# Side-chain replacements in a minibinder against a globin domain

The surface covered by the binder was a mostly helical patch on a globin domain-containing protein from Roseobacteraceae. Exposed nonpolar side chains lay there among charged ones, with a glycine-containing loop along one edge. The 92-residue minibinder was modelled against this patch through its second and third helices and the loop that followed. Nothing described here was made or assayed: all structures and effects on binding came from computation.

Target sequence: MKMTIERQDDIARIRRSWARVAAGGDVVARLFYIRLFEISPQTRAMFGTGMSDQARKLMQTLNWIVDHVDQPAALAPEARALAVRHVSYGVRPDQYPAVGQALIDTLSASLGDDFNEKDAAAWGRVYGTLSALMIAAAYPDEAQ

Starting binder sequence: MKDYKEVIEDLKNKKINADNLAALYELGFAIAQVVGDEDYERFEELADKLFDAYFGEEEDEEDAFTEEDLDELLELLEKMMERKEARRRRAQ

Modelled complex:
């Protein structure tokens, strides 16, 4: 995956908005799960106990993803491994849009005026690329 | 900024639902800029317990989220929000 000028702009917006959100620690991850379960209530059953631990782990994973968003050769194998692990949790391809929407809604609510329409579009494009790669890895017969 | 006093009142009245929890955590994000504050560290500890309790993840009786925990959480939120507002006024 070679970077383009548009992709470089998207990465810059993602890093800027994420740095502001990550300063809030695990709070943003709590907001994310609340929104995800509102958008897609069936996802709640995929989680057992320790939702606060899940929130903490989500922040660690997202920090790593954002740190490597300009390094697709390093990011892609880890994203594929992550997607494969989530198959055993019951995650299906049609839930990836709900995850993306919950993430973008959380960023928008947390950052308010500091998160404009171009920022949301940047997150949407990068998440779309990443989720397509993840779905293809986890469900190779469905991704054709 | 949301009126944190309304959020506190709703939660004191046991209106613990997705909307009120989201409002609480949005206020928590607003005060997260106070790094290393002992009040914020305690707030986060109780916020974790509340988050787990909301999803029905009950602990032992000694680890359960109690009405005293809720009172402490809301007192910390009020204290930190008032400090943040007072600091903002002095900077003007």
């Amino acid at each position: 995956m070679k970077m383009t000028i548009e992709r470089q702009d998207d990465i810059a917006r993602i890093r800027r908005s994420w740095a502001r959100v990550a300063a809030g620690g695990d709070v943003v991850a709590r907001l994310f799960y609340i929104r995800l379960f509102e958008i897609s209530p069936q996802t709640r059953a995929m989680f057992g106990t320790g939702m606060s631990d899940q929130a903490r782990k989500l922040m660690q994973t997202l920090n790593w993803i954002v740190d490597h968003v300009d390094q697709p050769a390093a990011l892609a194998p880890e994203a594929r491994a992550l997607a494969v692990r989530h198959v055993s949790y019951g995650v299906r391809p049609d839930q990836y849009p709900a995850v993306g929407q919950a993430l973008i809604d959380t960023l928008s609510a947390s950052l308010g005026d500091d998160f404009n329409e171009k920022d949301a579009a940047a997150w949407g494009r990068v998440y779309g690329t990443l989720s397509a790669l993840m779905i293809a890895a986890a469900y190779p017969d469905e991704a054709q | 900024m949301k009126d944190y006093k309304e959020v506190i009142e709703d939660l004191k009245n046991k209106k613990i639902n997705a909307d009120n929890l989201a409002a609480l955590y949005e206020l928590g994000f607003a005060i997260a800029q106070v790094v290393g504050d002992e009040d914020y560290e305690r707030f986060e500890e109780l916020a974790d317990k509340l988050f787990d309790a909301y999803f029905g993840e009950e602990e032992d009786e000694e680890d359960a989220f109690t009405e005293e925990d809720l009172d402490e959480l809301l007192e910390l939120l009020e204290k930190m929000m008032e400090r943040k507002e007072a600091r903002r006024r002095r900077a003007q």

Each design was built from, and compared with, the best one so far, called the working design. Replacements always refer to the binder.

## The target surface around Arg30 and Ile34

The first replacement, E44W, altered a helix 3 glutamate that formed a salt bridge with the target's Arg30. Predicted binding was reduced. The tryptophan lay against target Val27, while the binder's Asp48 lost its contacts with target Ser52 and Arg56. The new nonpolar contact apparently did not compensate for the polar ones given up.

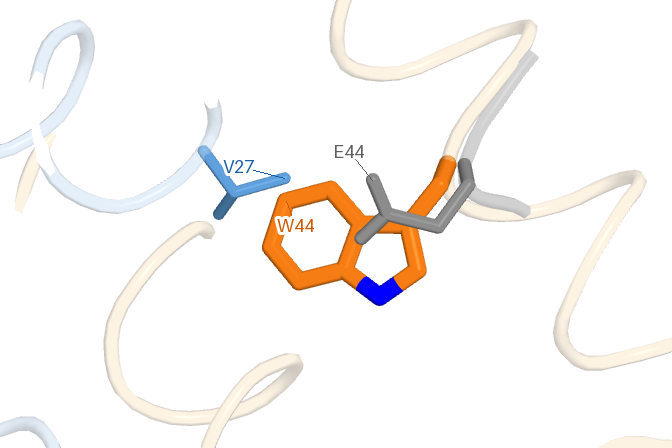
E44W beside target Val27, with the old binder laid onto the new pose; in the close-ups, old side chains are gray, new ones orange and target residues blue. These views use one predicted model apiece and draw its polar contacts as dashes; the text follows the consensus of the predictions, so the two can differ.

A22M/A32R changed two alanines in helix 2, of which Ala22 grazed the target's Leu31 and Ile34, and Ala32 its Ala23 and Gly24. The pair reduced predicted binding, and the binder could not be placed reliably. Either long side chain might have crowded the interface, but their effects could not be separated.

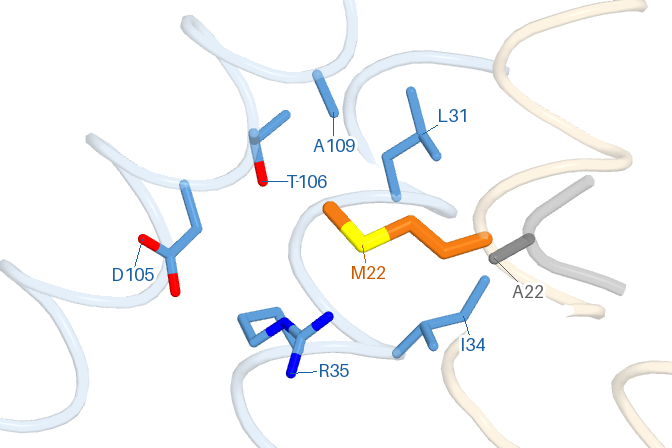
A22M with target Leu31, Ile34, Arg35 and Ala109 among the surrounding residues.

In helix 2, Leu21 rested on the target's Ile34, and L21I exchanged it for its isomer. Predicted binding was essentially unchanged, and the starting sequence remained the working design. Isoleucine kept the Ile34 contact despite small shifts elsewhere, suggesting that either branching pattern could cover this nonpolar spot.

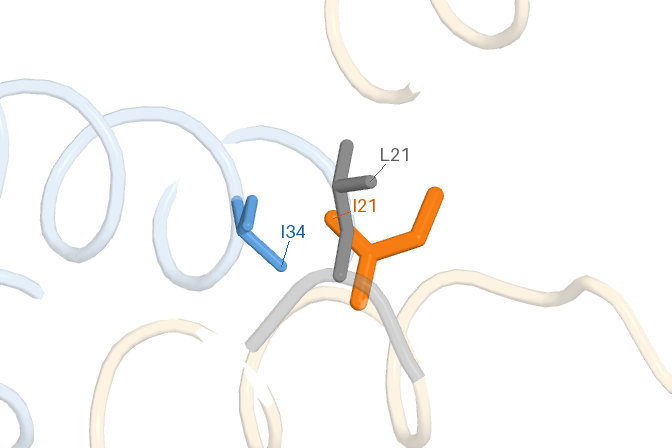
L21I next to target Ile34.

L21A shortened the same leucine over target Ile34 to a methyl group. This greatly reduced predicted binding and left the binder's position uncertain. Alanine was probably too short to shield Ile34 from water as leucine and isoleucine had.

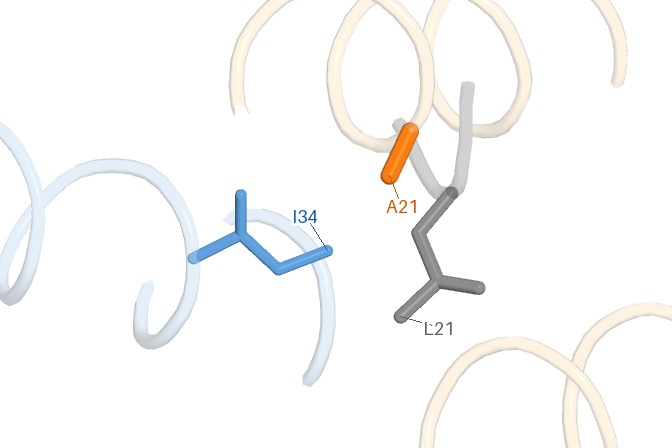
L21A and target Ile34.

A47I enlarged a helix 3 alanine that lay just within reach of the target's Arg30. There was no appreciable change in predicted binding, and the replacement was not kept. The isoleucine made no consistent contact with the target, while Arg30 traded its salt bridge with binder Glu44 for one with Asp52. The added nonpolar bulk seemed to find nothing useful to cover.

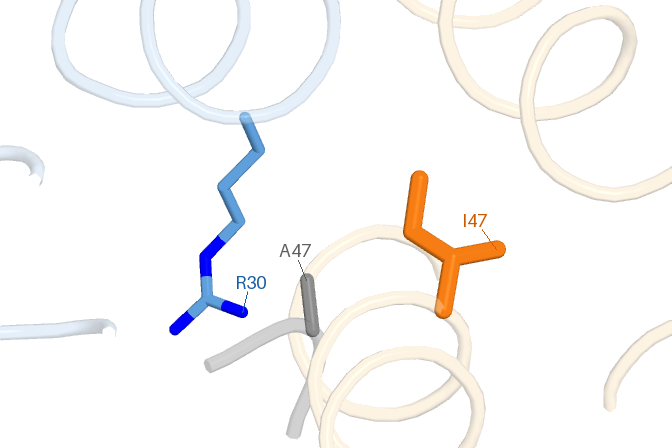
A47I near target Arg30.

With L21F, an aromatic ring took the place of the leucine on target Ile34. Predicted binding was reduced, and no dependable arrangement of the complex emerged. Together with the isoleucine and alanine designs, this suggested that position 21 suited a medium-sized aliphatic side chain, and that hydrophobicity alone was insufficient.

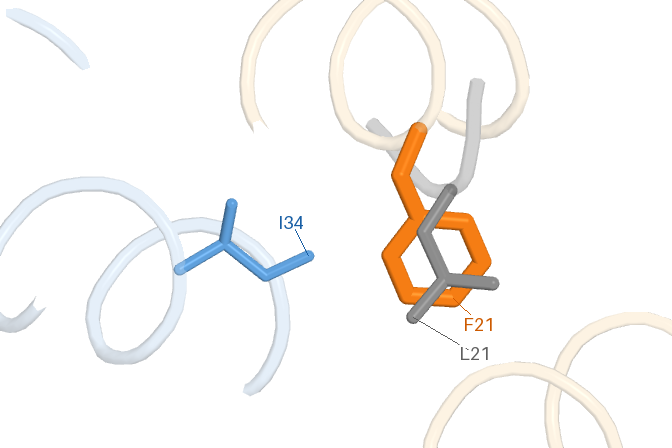
L21F beside target Ile34.

A18P/Y25F altered Ala18, which touched the target's Glu38, and Tyr25, which lay across its Arg30, Leu31 and Ile34. The result was reduced predicted binding, with an ill-defined pose. Proline could have disturbed helix 2, or the tyrosine hydroxyl could have mattered; the design did not distinguish these possibilities.

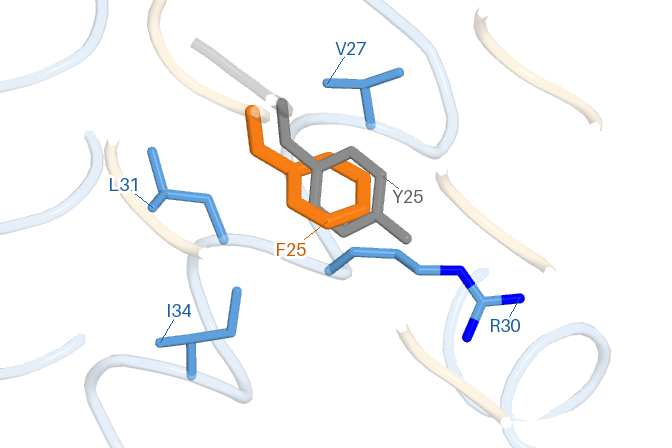
Y25F with target Val27, Arg30, Leu31 and Ile34.

A22L placed leucine where alanine had brushed the target's Leu31 and Ile34. Predicted binding was reduced, and the model did not settle on a trustworthy pose. Although these neighbours were nonpolar, the gap beside them was probably too narrow for a large side chain, a reading also compatible with the methionine design.

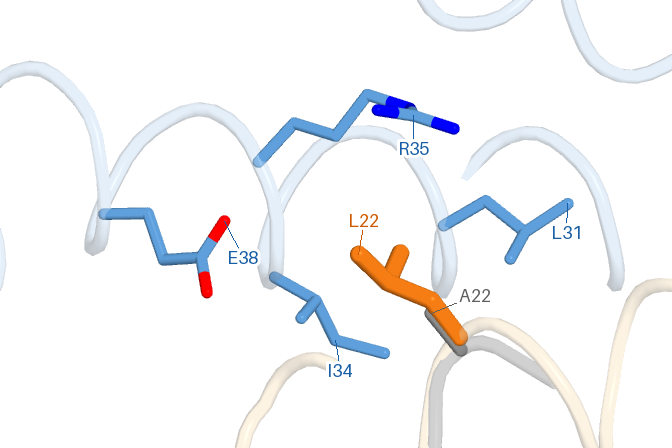
A22L among target Leu31, Ile34, Arg35 and Glu38.

## The target surface around Phe37 and Met51

F51D/F55S replaced two rings on helix 3. Phe51 had contacted the target's Arg30, Tyr33, Ile34, Met51 and Ser52, while Phe55 had covered its Phe37, Arg44 and Met51 and formed a backbone hydrogen bond with Arg44. A large reduction in predicted binding followed, with no reliable placement. Small polar side chains presumably left this hydrophobic surface uncovered, although the share of each replacement was unknown.

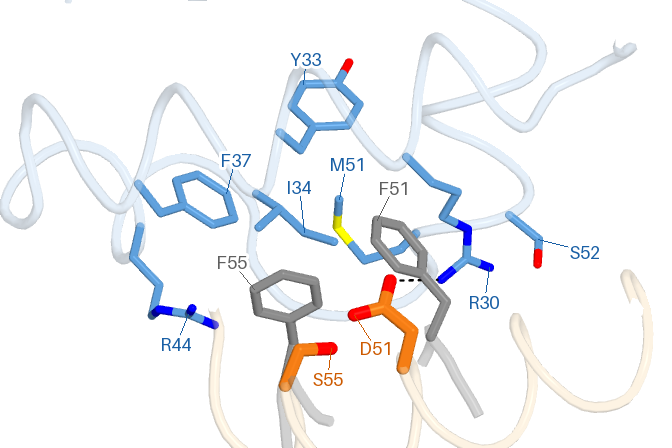
F51D/F55S facing target Arg30, Tyr33, Ile34, Phe37, Arg44, Met51 and Ser52.

F55L substituted an aliphatic side chain for the ring on target Phe37, Arg44 and Met51. It reduced predicted binding and left the pose in doubt. Because leucine is also hydrophobic, the loss suggested that the breadth or flatness of an aromatic ring mattered here.

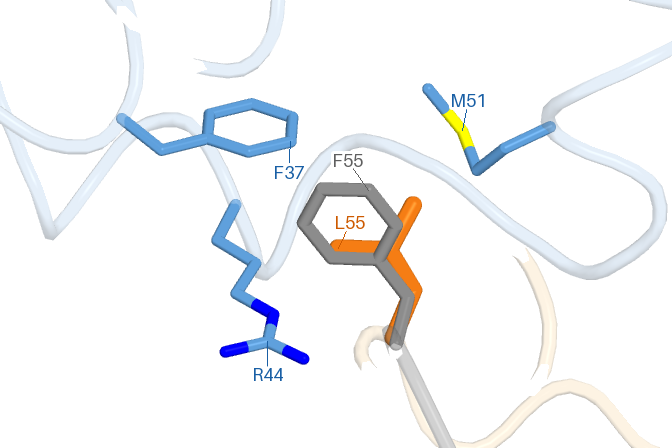
F55L with target Phe37, Arg44 and Met51.

## Positions around the rim of the interface

A22S added a hydroxyl to the alanine that skimmed the target's Leu31 and Ile34. Predicted binding improved, and this became the working design. Serine touched the same residues just as lightly, so the contacts did not explain the gain. Its small size was at least consistent with the limited room inferred from leucine and methionine.

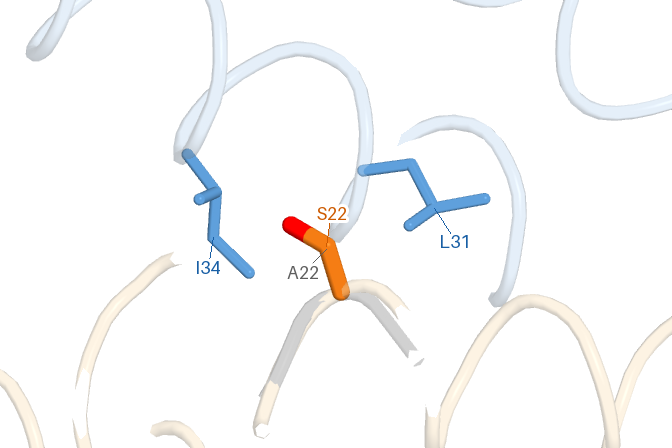
A22S beside target Leu31 and Ile34.

G36N changed a loop glycine that had no persistent contact with the target. Predicted binding stayed about the same, and the glycine was retained. Asparagine also remained clear of the target, which probably accounted for the indifference.

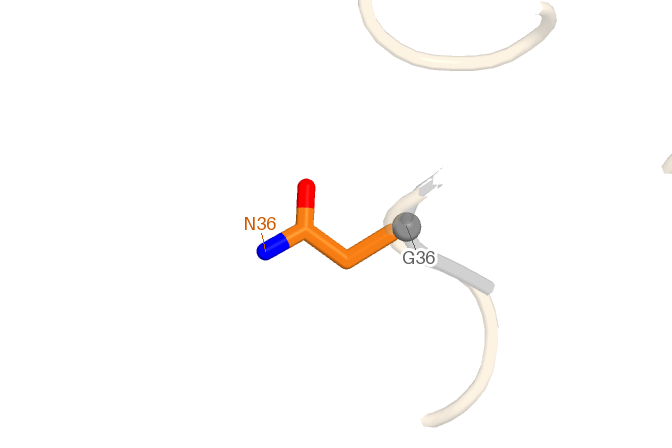
G36N, with no target residue close enough to be drawn.

E44G/F55D replaced both the glutamate that had paired with target Arg30 and the ring over target Phe37, Arg44 and Met51. Predicted binding was sharply reduced, and the complex had no well-supported geometry. Glycine may have loosened helix 3, and aspartate would have brought a charge to a largely nonpolar site, but neither could be blamed individually.

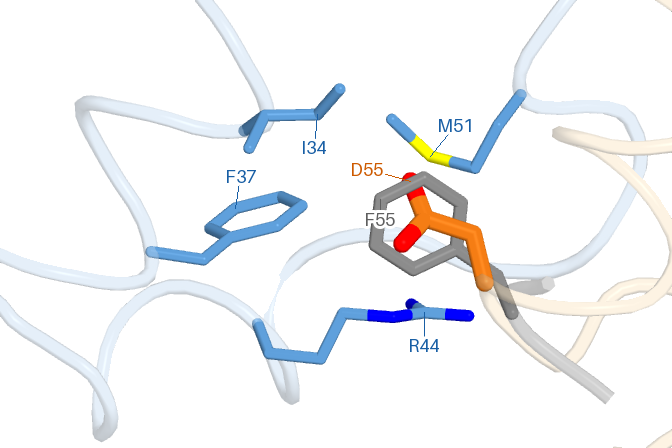
F55D with target Ile34, Phe37, Arg44 and Met51, the variant laid onto the earlier design's pose.

A47E introduced an acid at the alanine bordering the target's Arg30. The reduction in predicted binding was large. Yet the glutamate lay against Arg30 and formed a salt bridge with it, and binder Gln33 gained a hydrogen bond to the backbone of target Arg20. These contacts did not account for the loss. Since neutral isoleucine had been tolerated, one possibility was an excess of negative charge beside the binder's Glu44 and Asp48.

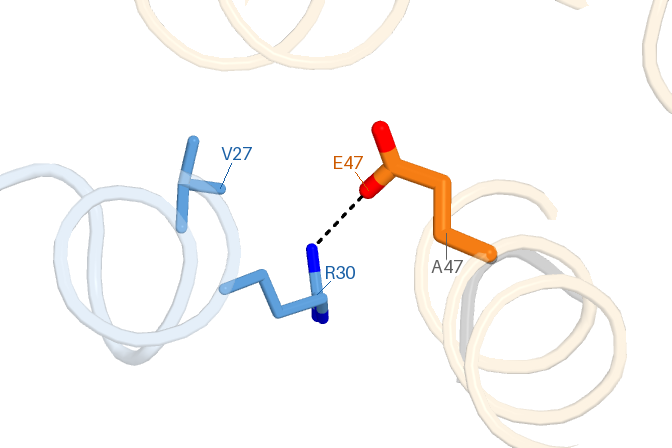
A47E near target Val27 and Arg30.

E26G removed a helix 2 side chain that leaned on the target's Leu31. Predicted binding was reduced. Glycine came only marginally into contact with target Leu31 and Ala109, and binder Glu44 moved from Arg30 toward the target's like-charged Asp26. Lost packing and the poor helix propensity of glycine were both plausible causes.

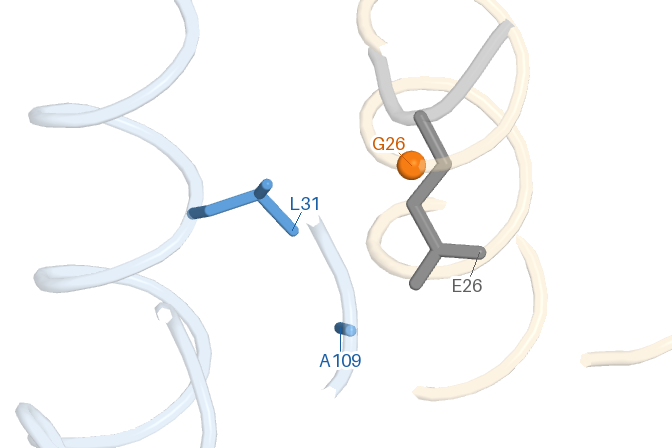
E26G with target Leu31 and Ala109.

A32Q lengthened the helix 2 alanine that only just reached the target's Gly24. Predicted binding improved greatly, and the replacement joined A22S in the working design. Glutamine settled against Gly24, while the binder's Tyr25 gained contact with target Val27 and its Glu26 with target Ala109. Glycine leaves the helix surface exposed, and a longer neutral side chain probably filled that space. The gain came even though binder Glu44 lost its salt bridge with Arg30 and approached target Asp26.

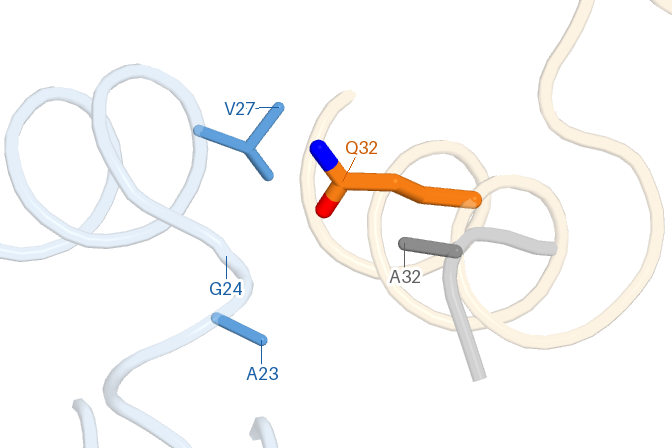
A32Q alongside target Ala23, Gly24 and Val27.

E44D shortened the glutamate, which now touched the target's Val27 and lay near its Asp26. The replacement reduced predicted binding. Aspartate restored the salt bridge with target Arg30, but the binder's Tyr25, Glu26 and Asp48 lost their packing against target Val27, Ala109 and Arg30, respectively. The ion pair may have come at the cost of a better overall fit, and aspartate also favors helices less than glutamate does.

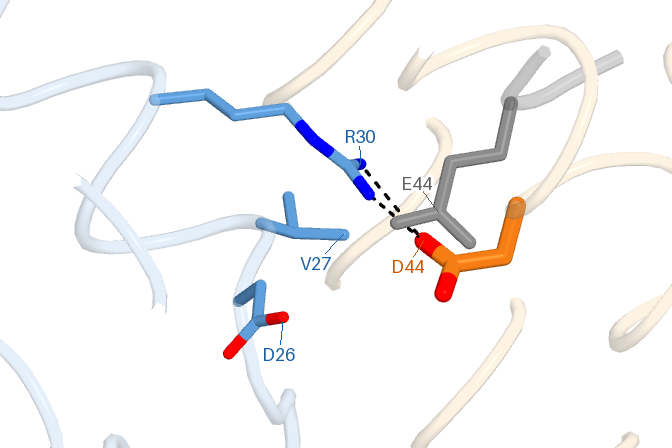
E44D with target Asp26, Val27 and Arg30.

## The target's loop and the adjoining helical face

F55Y/E57F altered Phe55, by then resting on the target's Ile34, Phe37 and Arg44, and the loop residue Glu57, which only grazed its Phe47, Gly48 and Thr49. Predicted binding improved, and both replacements entered the working design. Tyr55 preserved the ring contacts and made a backbone hydrogen bond with Arg44, as Phe55 had at the start. Phe57 nestled against target Phe37, Arg44, Phe47, Gly48 and Met51. Burial of this additional nonpolar surface was a plausible explanation, but neither replacement was examined alone.

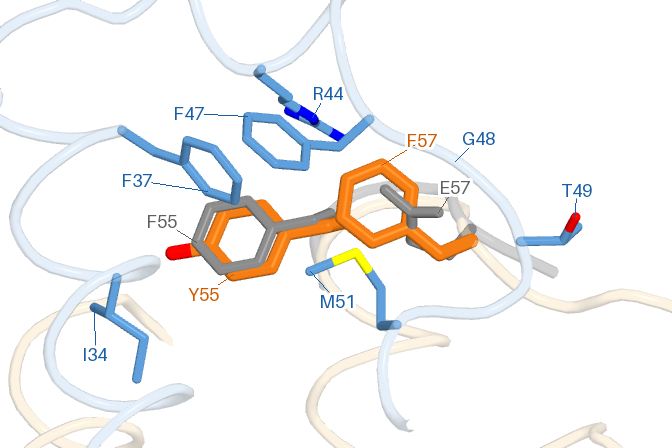
F55Y/E57F with target Ile34, Phe37, Arg44, Phe47, Gly48, Thr49 and Met51.

Y25G removed the helix 2 ring that spanned the target's Val27, Arg30, Leu31 and Ile34. Predicted binding was reduced. Glycine retained only faint contact with Val27 and Leu31, and the binder's Leu21 and Gln32 lost their contacts with target Ile34 and Gly24, although the salt bridge between binder Glu44 and Arg30 returned. The tyrosine thus appeared to help seat the whole helix.

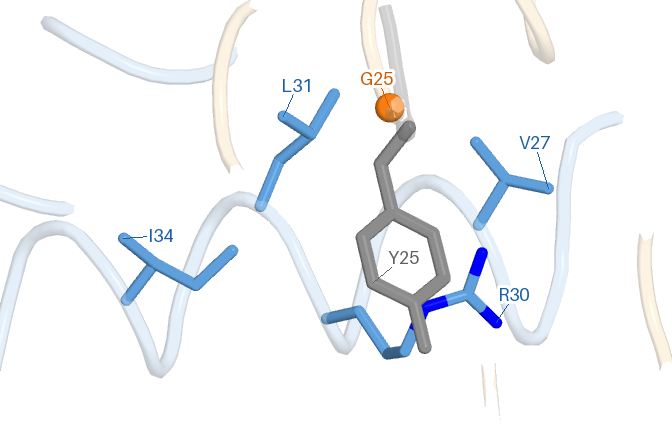
Y25G facing target Val27, Arg30, Leu31 and Ile34.

## The complete interface

The best design carried A22S/A32Q/F55Y/E57F. Its predicted binding was greatly improved over that of the starting binder, and its interface was modelled with confidence.

Final binder sequence: MKDYKEVIEDLKNKKINADNLSALYELGFAIQQVVGDEDYERFEELADKLFDAYYGFEEDEEDAFTEEDLDELLELLEKMMERKEARRRRAQ

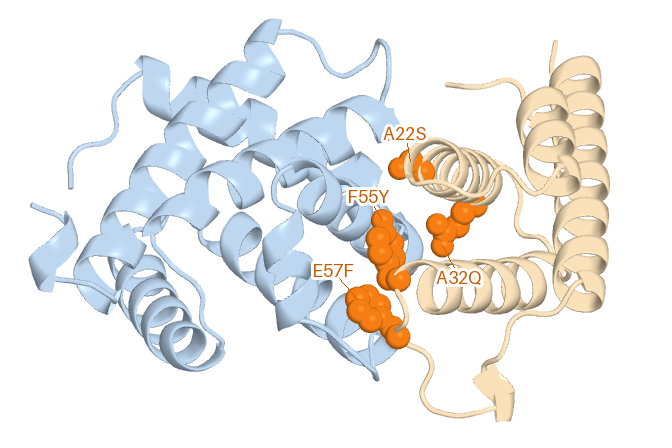
The whole final complex, with the target in pale blue, the binder in pale orange and the side chains that differ from the start as orange spheres.

The predictions favored close coverage of the target's nonpolar surface, from Val27, Leu31 and Ile34 to Phe37, Phe47 and Met51. On binder helix 2, this meant leucine or isoleucine at position 21, tyrosine at 25, a small residue at 22 (serine did best), glutamate over glycine at 26, and neutral glutamine at 32 against target Gly24. Binder Phe29 also lay against the target near Gly24, but was never varied.

On helix 3 and the following loop, the favored design had aromatic rings at 51, 55 and 57, with the evidence isolated only for 55. The binder's Asp48 and Asp52 paired with target Arg30, though their importance was untested, and glutamate at 44 outperformed tryptophan and aspartate.

The predictions disfavored alanine or phenylalanine at 21, bulk at 22, glycine at 25 or 26, loss of the ring at 55, and an extra acid at 47. Additional salt bridges to Arg30 did not in themselves improve predicted binding, whereas the largest gain came when a neutral side chain reached a previously almost untouched part of the target.